Student: The target is UMP-CMP kinase from Pentapetalae: MTEKRPTVVFVLGGPGCGKGTQCANIVQHFGFTHLSAGDLLRAEIKSGSENGTMIQNMIKEGKIVPSEVTIKLLQKAMQESGNDKFLIDGFPRNEENRAAFEAVTKIEPEFVLFFDCSEEEMERRLLNRNQGREDDNIETIRKRFKVFLESSLPVVEYYNSKEKVRKIDAGKSVEEVFEAVKVIFTSNSEKATV

The starting nanobody, numbered sequentially along its chain, is: QVQLVESGGRLVQTGGSLRLSCAASGDTYRIYMMGWFRQAPGKEREFVAAILWNNGITYYADSVAGRFTISRDNAKNTVALQMNSLKPEDTAIYYCAADVTDDDDEESRYWGQGTQVTVSS

Predicted structure:
């Protein structure tokens, strides 16, 4: 029996790489539903639901939010969306996330869209965007970039070994980056396995 | 920057219905969630309902679940709150809110000016 599976694309990239803008462009042009793991967690907490309160308490107590919590929110969002094509952003962020998602959902991504941008360019973008905010400083930005590289690189390497990574030079303009994105989505014969 | 304009608040009788609307303008492509909050005199602002912009998932406070329905129109950048079976306890200033983030978990919330809903006995 063949069960219809959703099309999932993981969107990876460091802080300030422009993922959000590009995800919006992909939604507009190709009709995907954009799911941000961070946004799902924040929305659940802000709703005041029993689940959201549990998540907030874990965070207040310094506990790591288990991958299963985030995966359940992603599954709910996919099930309730009415679409079968998804961009998943902000997840997986590490190997544990990746392995848990595949184990729980049995979904493999069609491909991984990786926005590659130099640390210097990310720093420049983040400093210009976050003018005057308390935590907008170069040291915090550098720590976030380092954490991204250490945590996400094994995920990229895992999918690269399966020839599922599509790397984009995110250091270019929004328009130039989206032209490269369009090529991947329209002409890339590897969007799906045979 | 995002600007929000609410409309639709007025006086209604208990058991009545009312539809609030909120239009967003500005950098609306960054919105990930829109919703409604309310504030009764002498109380803190409280959550009423929210809708995720990209997938349409809705959330409701227990006090309004089953009576209120939030909906969106992405093409017009609007959100609406259909309020049915209104009670005097629903009397408040209703505020539209829009939450925006980047992929770095940095978020901002924008508020409308509020619209008064009064439910009479």
């Amino acid at each position: 029996m063949t069960e219809k599976r959703p099309t999932v694309v993981f969107v990876l990239g460091g802080p300030g790489c422009g993922k959000g803008t590009q995800c919006a462009n992909i939604v507009q042009h190709f009709g995907f539903t954009h799911l941000s793991a961070g946004d799902l967690l924040r929305a659940e907490i802000k709703s005041g639901s029993e689940n959201g309160t549990m998540i907030q308490n874990m965070i207040k107590e310094g506990k790591i939010v288990p991958s299963e919590v985030t995966i359940k929110l992603l599954q709910k969002a996919m099930q309730e969306s009415g679409n079968d094509k998804f961009l998943i952003d902000g997840f997986p962020r590490n190997e544990e996330n990746r392995a848990a998602f595949e184990a729980v959902t049995k979904i493999e991504p069609e491909f991984v869209l990786f926005f590659d941008c130099s640390e210097e360019e990310m720093e420049r973008r983040l400093l210009n965007r976050n003018q005057g905010r308390e935590d907008d400083n170069i040291e915090t930005i550098r720590k976030r970039f380092k954490v991204f590289l250490e945590s996400s690189l094994p995920v990229v390497e895992y999918y690269n070994s399966k020839e599922k990574v599509r790397k984009i030079d995110a250091g270019k303009s929004v328009e130039e980056v989206f032209e490269a994105v369009k090529v991947i989505f329209t002409s890339n014969s590897e969007k799906a396995t045979v | 920057q995002v600007q929000l304009v609410e409309s639709g608040g007025r006086l209604v009788q208990t058991g009545g219905s009312l539809r609030l609307s909120c239009a967003a303008s500005g950098d609306t492509y960054r919105i990930y969630m829109m919703g409604w909050f309310r504030q009764a005199p002498g109380k803190e602002r409280e959550f009423v309902a929210a809708i995720l912009w990209n997938n349409g998932i809705t959330y409701y406070a227990d006090s309004v679940a089953g009576r209120f329905t939030i909906s969106r129109d992405n093409a017009k950048n609007t959100v609406a709150l259909q309020m049915n079976s209104l009670k005097p306890e629903d009397t408040a200033i209703y505020y539209c809110a829009a939450d925006v983030t980047d992929d770095d978990d940095e978020e901002s919330r924008y508020w409308g000016q509020g619209t008064q809903v009064t439910v009479s006995s």

All structures and binding changes here are computed predictions, unconfirmed by measurement.

Does Y32F weaken binding?

Tutor: Yes, it is predicted to. The binder's Tyr32, in CDR1, rests against the target's Asp39 and Arg42 and hydrogen-bonds to Lys46. Phenylalanine keeps the ring but lacks the hydroxyl, which may matter in this setting. The variant has no reliable pose, so its contacts are unknown, and the starting sequence remains the working design.

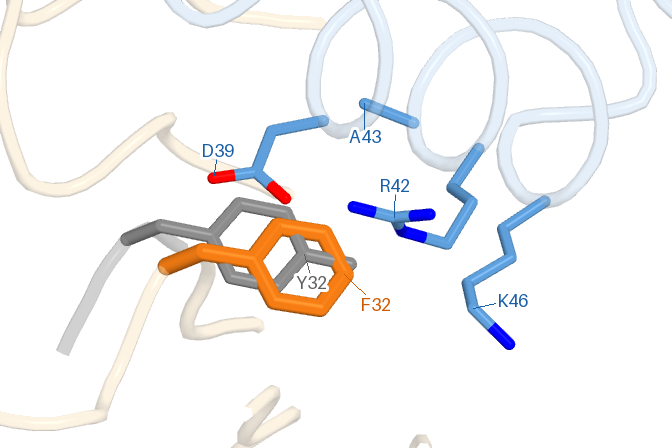
Y32F beside the target's Asp39, Arg42, Ala43 and Lys46, with the old side chain gray, the new one orange and target residues blue. Throughout, dashed lines are the polar contacts of just the one model drawn; the description keeps to bonds found in a majority of the models.

Student: Is R109E predicted to be the better binder here?

Tutor: Yes, predicted better. Arg109 in CDR3 puts a positive charge near the target's Lys46, whereas glutamate forms a salt bridge with it. Turning repulsion into attraction probably explains the gain. Elsewhere, the binder's Asn55 takes over from Asn54 in hydrogen-bonding to the target's His34 backbone, while binder residues Tyr32 and Thr101 lose their hydrogen bonds to Lys46 and Asp39, respectively. R109E joins the working design.

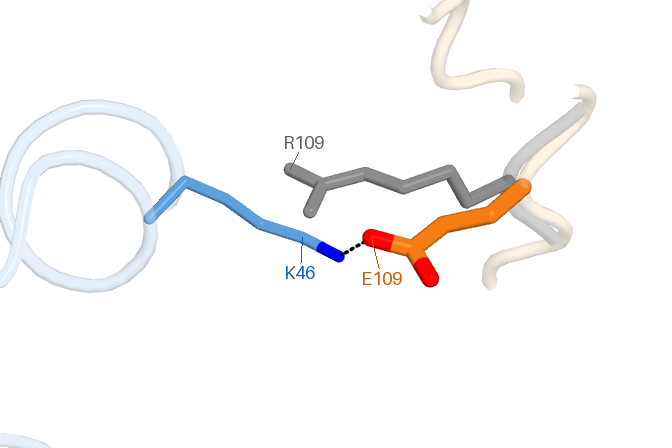
R109E and the target's Lys46, with the old binder laid onto the new pose.

Student: How does M33E compare with the working design?

Tutor: It probably underperforms by a wide margin. Met33 in CDR1 lies against the target's Ala43 and Lys46. Glutamate might seem a natural partner for lysine, but no dependable pose emerges. The spot likely needs a nonpolar side chain to cover the alanine and the lysine's hydrocarbon stem.

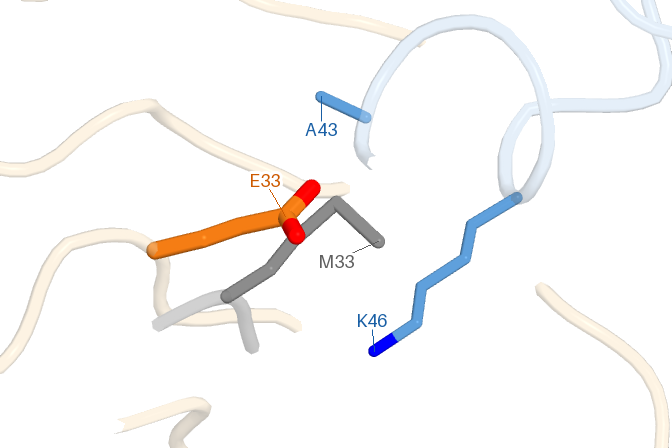
M33E with the target's Ala43 and Lys46.

Student: Does binding get worse or better with Y59N?

Tutor: Much worse, most likely. Tyr59 in CDR2 covers the target's Ala43 and Ser47. The complex with asparagine is too uncertain to interpret, but a short polar side chain presumably cannot replace the ring's broad surface.

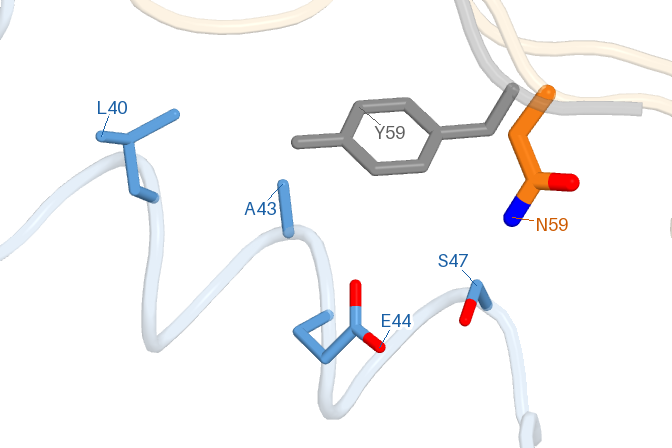
Y59N near the target's Leu40, Ala43, Glu44 and Ser47.

Student: Is N55D a stronger binder than the working design?

Tutor: No, it is predicted to be far weaker, with no trustworthy pose. Asn55 in CDR2 hydrogen-bonds to the backbone of the target's His34, in a strand. Aspartate is similar in shape, but it is charged and its side chain cannot donate a hydrogen bond, which may be what that backbone requires.

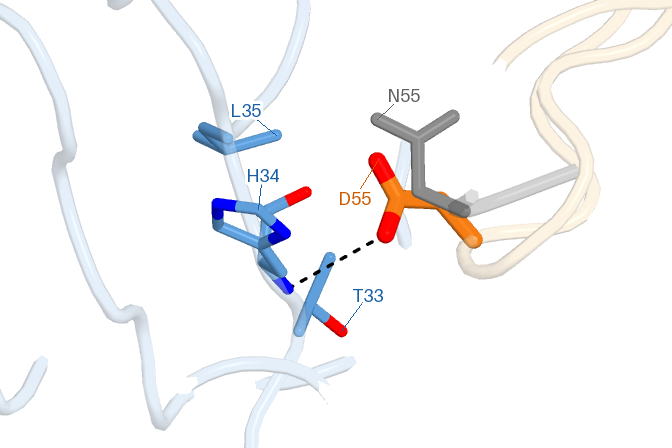
N55D beside the target's Thr33, His34 and Leu35.

Student: Is L52K a gain or a loss for binding?

Tutor: A large predicted loss. Leu52 in CDR2 only grazes the target's Asp39, Leu40 and Ala43. Lysine could in principle pair with the aspartate, yet the model finds no convincing placement. A long, charged side chain may fit poorly against this partly nonpolar stretch of helix.

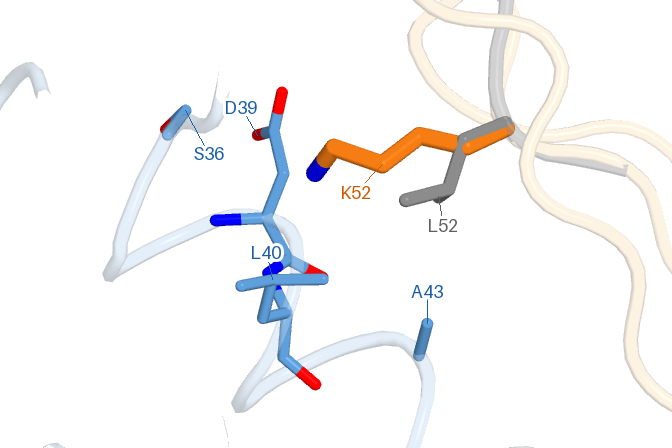
L52K near the target's Ser36, Asp39, Leu40 and Ala43, with the variant laid onto the earlier pose.

Student: Does N54H weaken binding?

Tutor: Yes, severely, according to the prediction. Asn54 in CDR2 now just brushes the target's His34, and histidine leaves the pose unresolved. The ring may be too bulky, though such a faint original contact does not explain so large a loss.

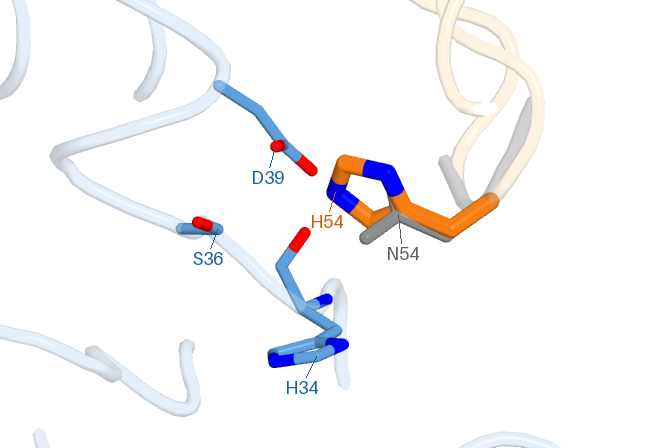
N54H near the target's His34, Ser36 and Asp39, with the variant laid onto the earlier pose.

Student: Is N55H predicted to be the better binder?

Tutor: No, predicted far worse, and its placement is uncertain. Histidine can donate a hydrogen bond, but its ring differs in size and geometry from the amide of the binder's Asn55. Together with the aspartate result, this suggests that the target's His34 backbone needs a small, precisely placed donor.

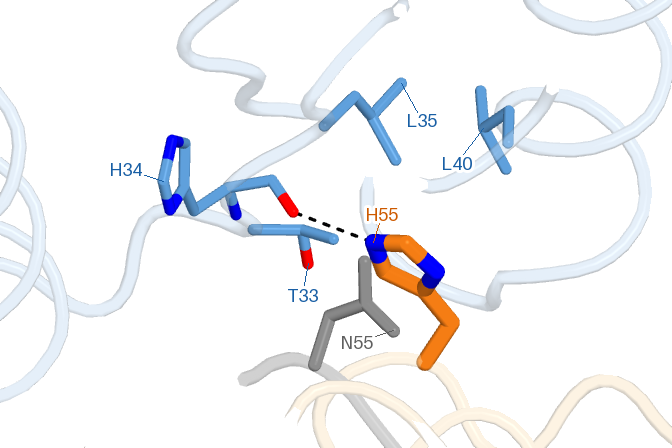
N55H beside the target's Thr33, His34, Leu35 and Leu40.

Student: How does Y59W measure up against the working design?

Tutor: It probably underperforms. Like the binder's Tyr59, tryptophan covers the target's Ala43 and Ser47. It also reaches Leu40 and Glu44, hydrogen-bonding to the latter, so the contacts do not explain the decline. The loss is milder than with asparagine, suggesting that an aromatic ring helps and that tyrosine is the better fit.

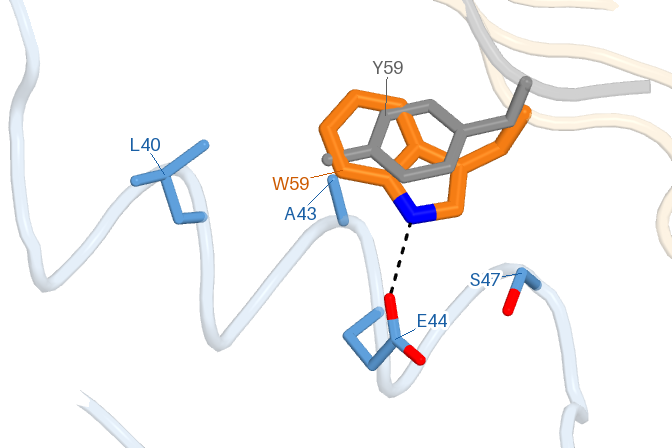
Y59W with the target's Leu40, Ala43, Glu44 and Ser47.

Student: Is binding worse or better with L52Y?

Tutor: Far worse, most likely. Tyrosine might be expected to extend the light contact of the binder's Leu52 with the target's Asp39, Leu40 and Ala43, but it yields no credible pose. Since lysine also fares badly, there may be room only for a compact nonpolar side chain.

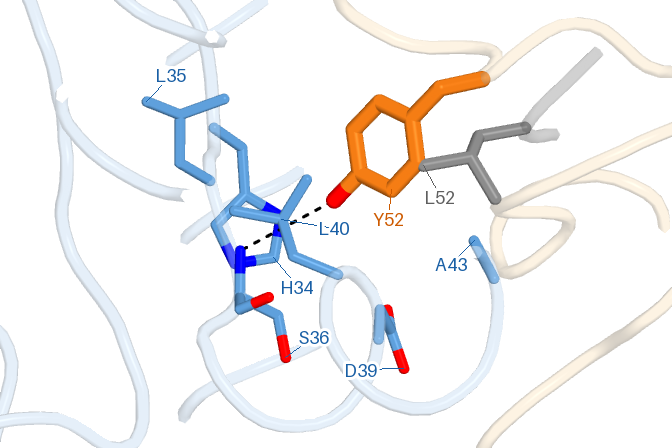
L52Y near the target's His34, Leu35, Ser36, Asp39, Leu40 and Ala43.

Student: Is S108Y stronger than the working design?

Tutor: No, much weaker in the prediction. Ser108 in CDR3 has no lasting contact with the target, and the variant cannot be placed reliably. Contacts offer no explanation, although a large ring might disturb the loop between the binder's Glu107 and Glu109.

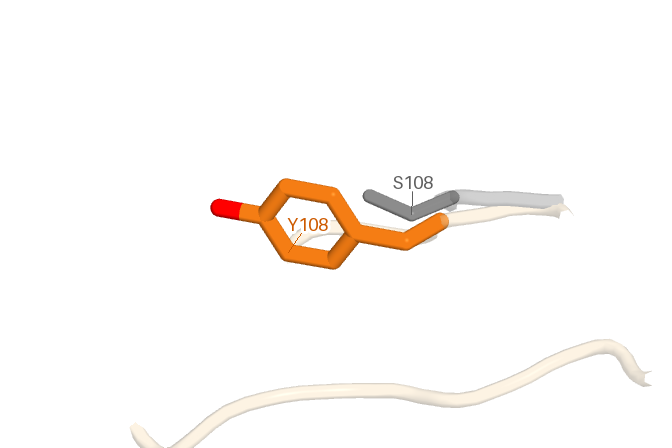
S108Y, with the variant laid onto the earlier pose and no target residue close enough to draw.

Student: Would you call D104L a gain or a loss?

Tutor: Seemingly a large gain. Asp104 in CDR3 forms a salt bridge with the target's Arg144. Leucine gives that up but nestles against the target's Ile141, and a backbone hydrogen bond keeps the link to Arg144. Covering nonpolar surface is probably worth more here than a charge pair, which must compete with water. D104L is carried forward alongside R109E.

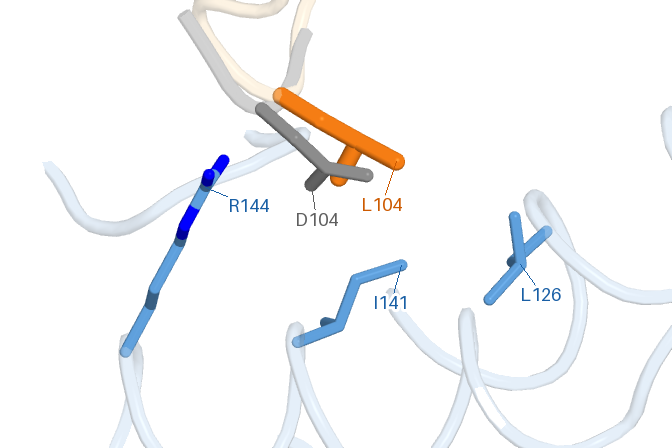
D104L with the target's Leu126, Ile141 and Arg144, the old binder laid onto the new pose.

Student: Does T101K weaken binding?

Tutor: No, it is predicted to strengthen it. Thr101 in CDR3 hardly reaches the target's Arg42. The longer lysine forms a salt bridge with the target's Asp39, which apparently outweighs having a positive charge close to Arg42. T101K enters the working design too.

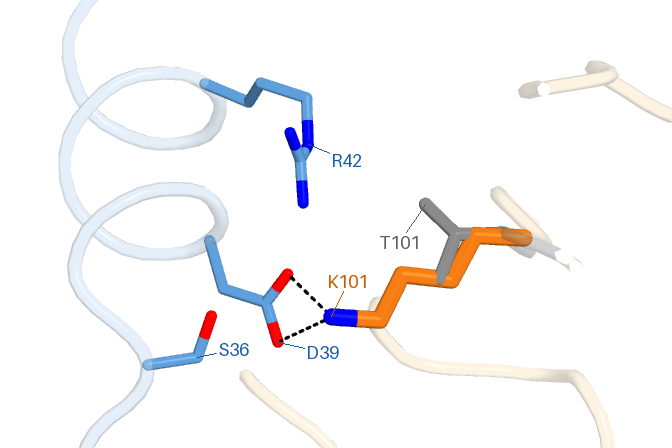
T101K near the target's Ser36, Asp39 and Arg42.

Student: With those edits in place, is Y32F predicted to be the better binder?

Tutor: No, predicted comparable. The binder's Tyr32 now hydrogen-bonds to the target's Arg42. Phenylalanine loses that bond but still lies against Asp39 and Arg42. The edit that hurts the starting design is tolerated here, perhaps because the revised CDR3 makes the hydroxyl dispensable. The working design keeps tyrosine.

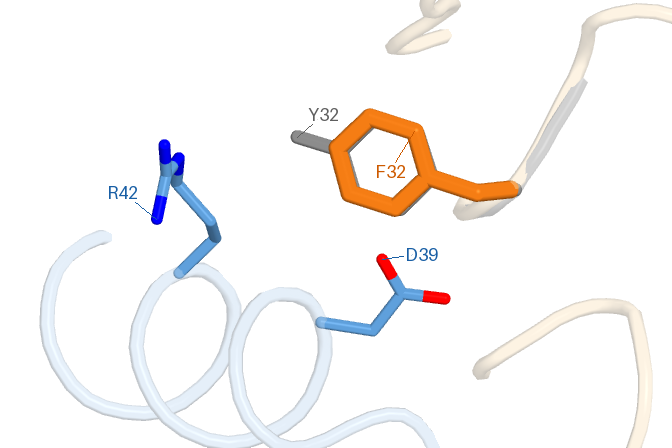
Y32F with the target's Asp39 and Arg42.

Student: How does D105V compare with the working design?

Tutor: It probably matches it. Asp105 in CDR3 only skims the target's Arg144, and valine makes no persistent contact. Unlike its neighbor Leu104, it seems to find no nonpolar partner. Aspartate stays.

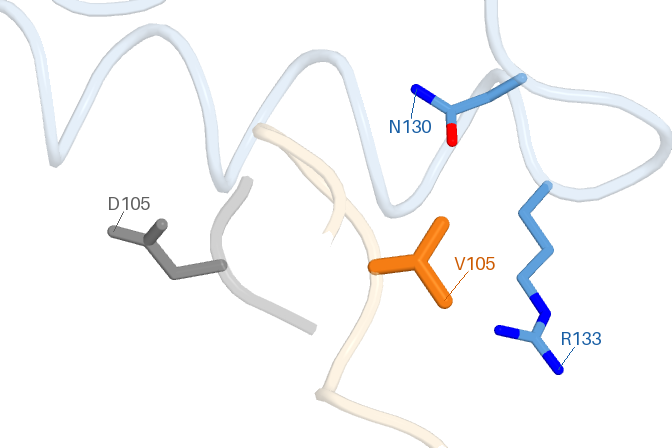
D105V near the target's Asn130 and Arg133, with the old binder laid onto the new pose.

Student: Does binding get worse or better with V100T?

Tutor: Most likely neither. Neither valine nor threonine at this CDR3 position engages the target consistently, and their similar shapes probably leave the loop undisturbed. The edit is not kept.

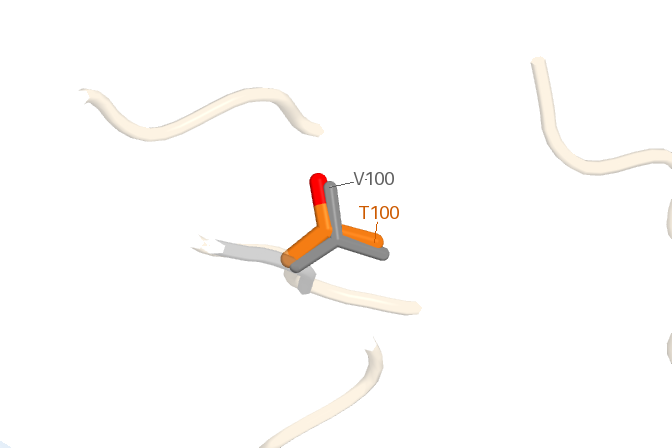
V100T, with no target residue close enough to draw.

Student: Which design is best overall, and what does this target want?

Tutor: The design with T101K+D104L+R109E is predicted to bind far better than the start, with a confidently modelled interface. Its sequence is: QVQLVESGGRLVQTGGSLRLSCAASGDTYRIYMMGWFRQAPGKEREFVAAILWNNGITYYADSVAGRFTISRDNAKNTVALQMNSLKPEDTAIYYCAADVKDDLDEESEYWGQGTQVTVSS

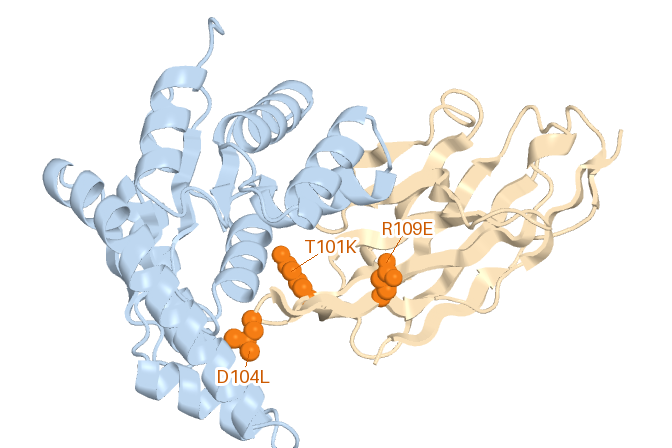
The final complex, with the target pale blue, the binder pale orange and the side chains that differ from the start as orange spheres.

Tutor: The predictions favor matching the charges along the target's helix from Asp39 to Ser47. The binder's Lys101 pairs with Asp39, Glu107 with Arg42, and Asp99 and Glu109 with Lys46.

They also favor close nonpolar packing. The binder's Met33, Leu52 and Tyr59 gather on the target's Ala43, its framework residues Phe37 and Phe47 meet Lys46, and its Ile57 touches Ala77. An aromatic ring at binder position 32 covers Asp39 and Arg42. On a separate patch, the binder's Leu104, the source of the largest predicted gain, lies against the target's Leu126 and Ile141. The target's His34 backbone is best served by the small neutral amide of the binder's Asn55.

On the binder, the predictions argue against arginine at 109, charged replacements at 33, 52 or 55, bulkier rings at 52, 54, 55 or 108, and shrinking or enlarging Tyr59. Positions 100 and 105 appear indifferent to the edits tried.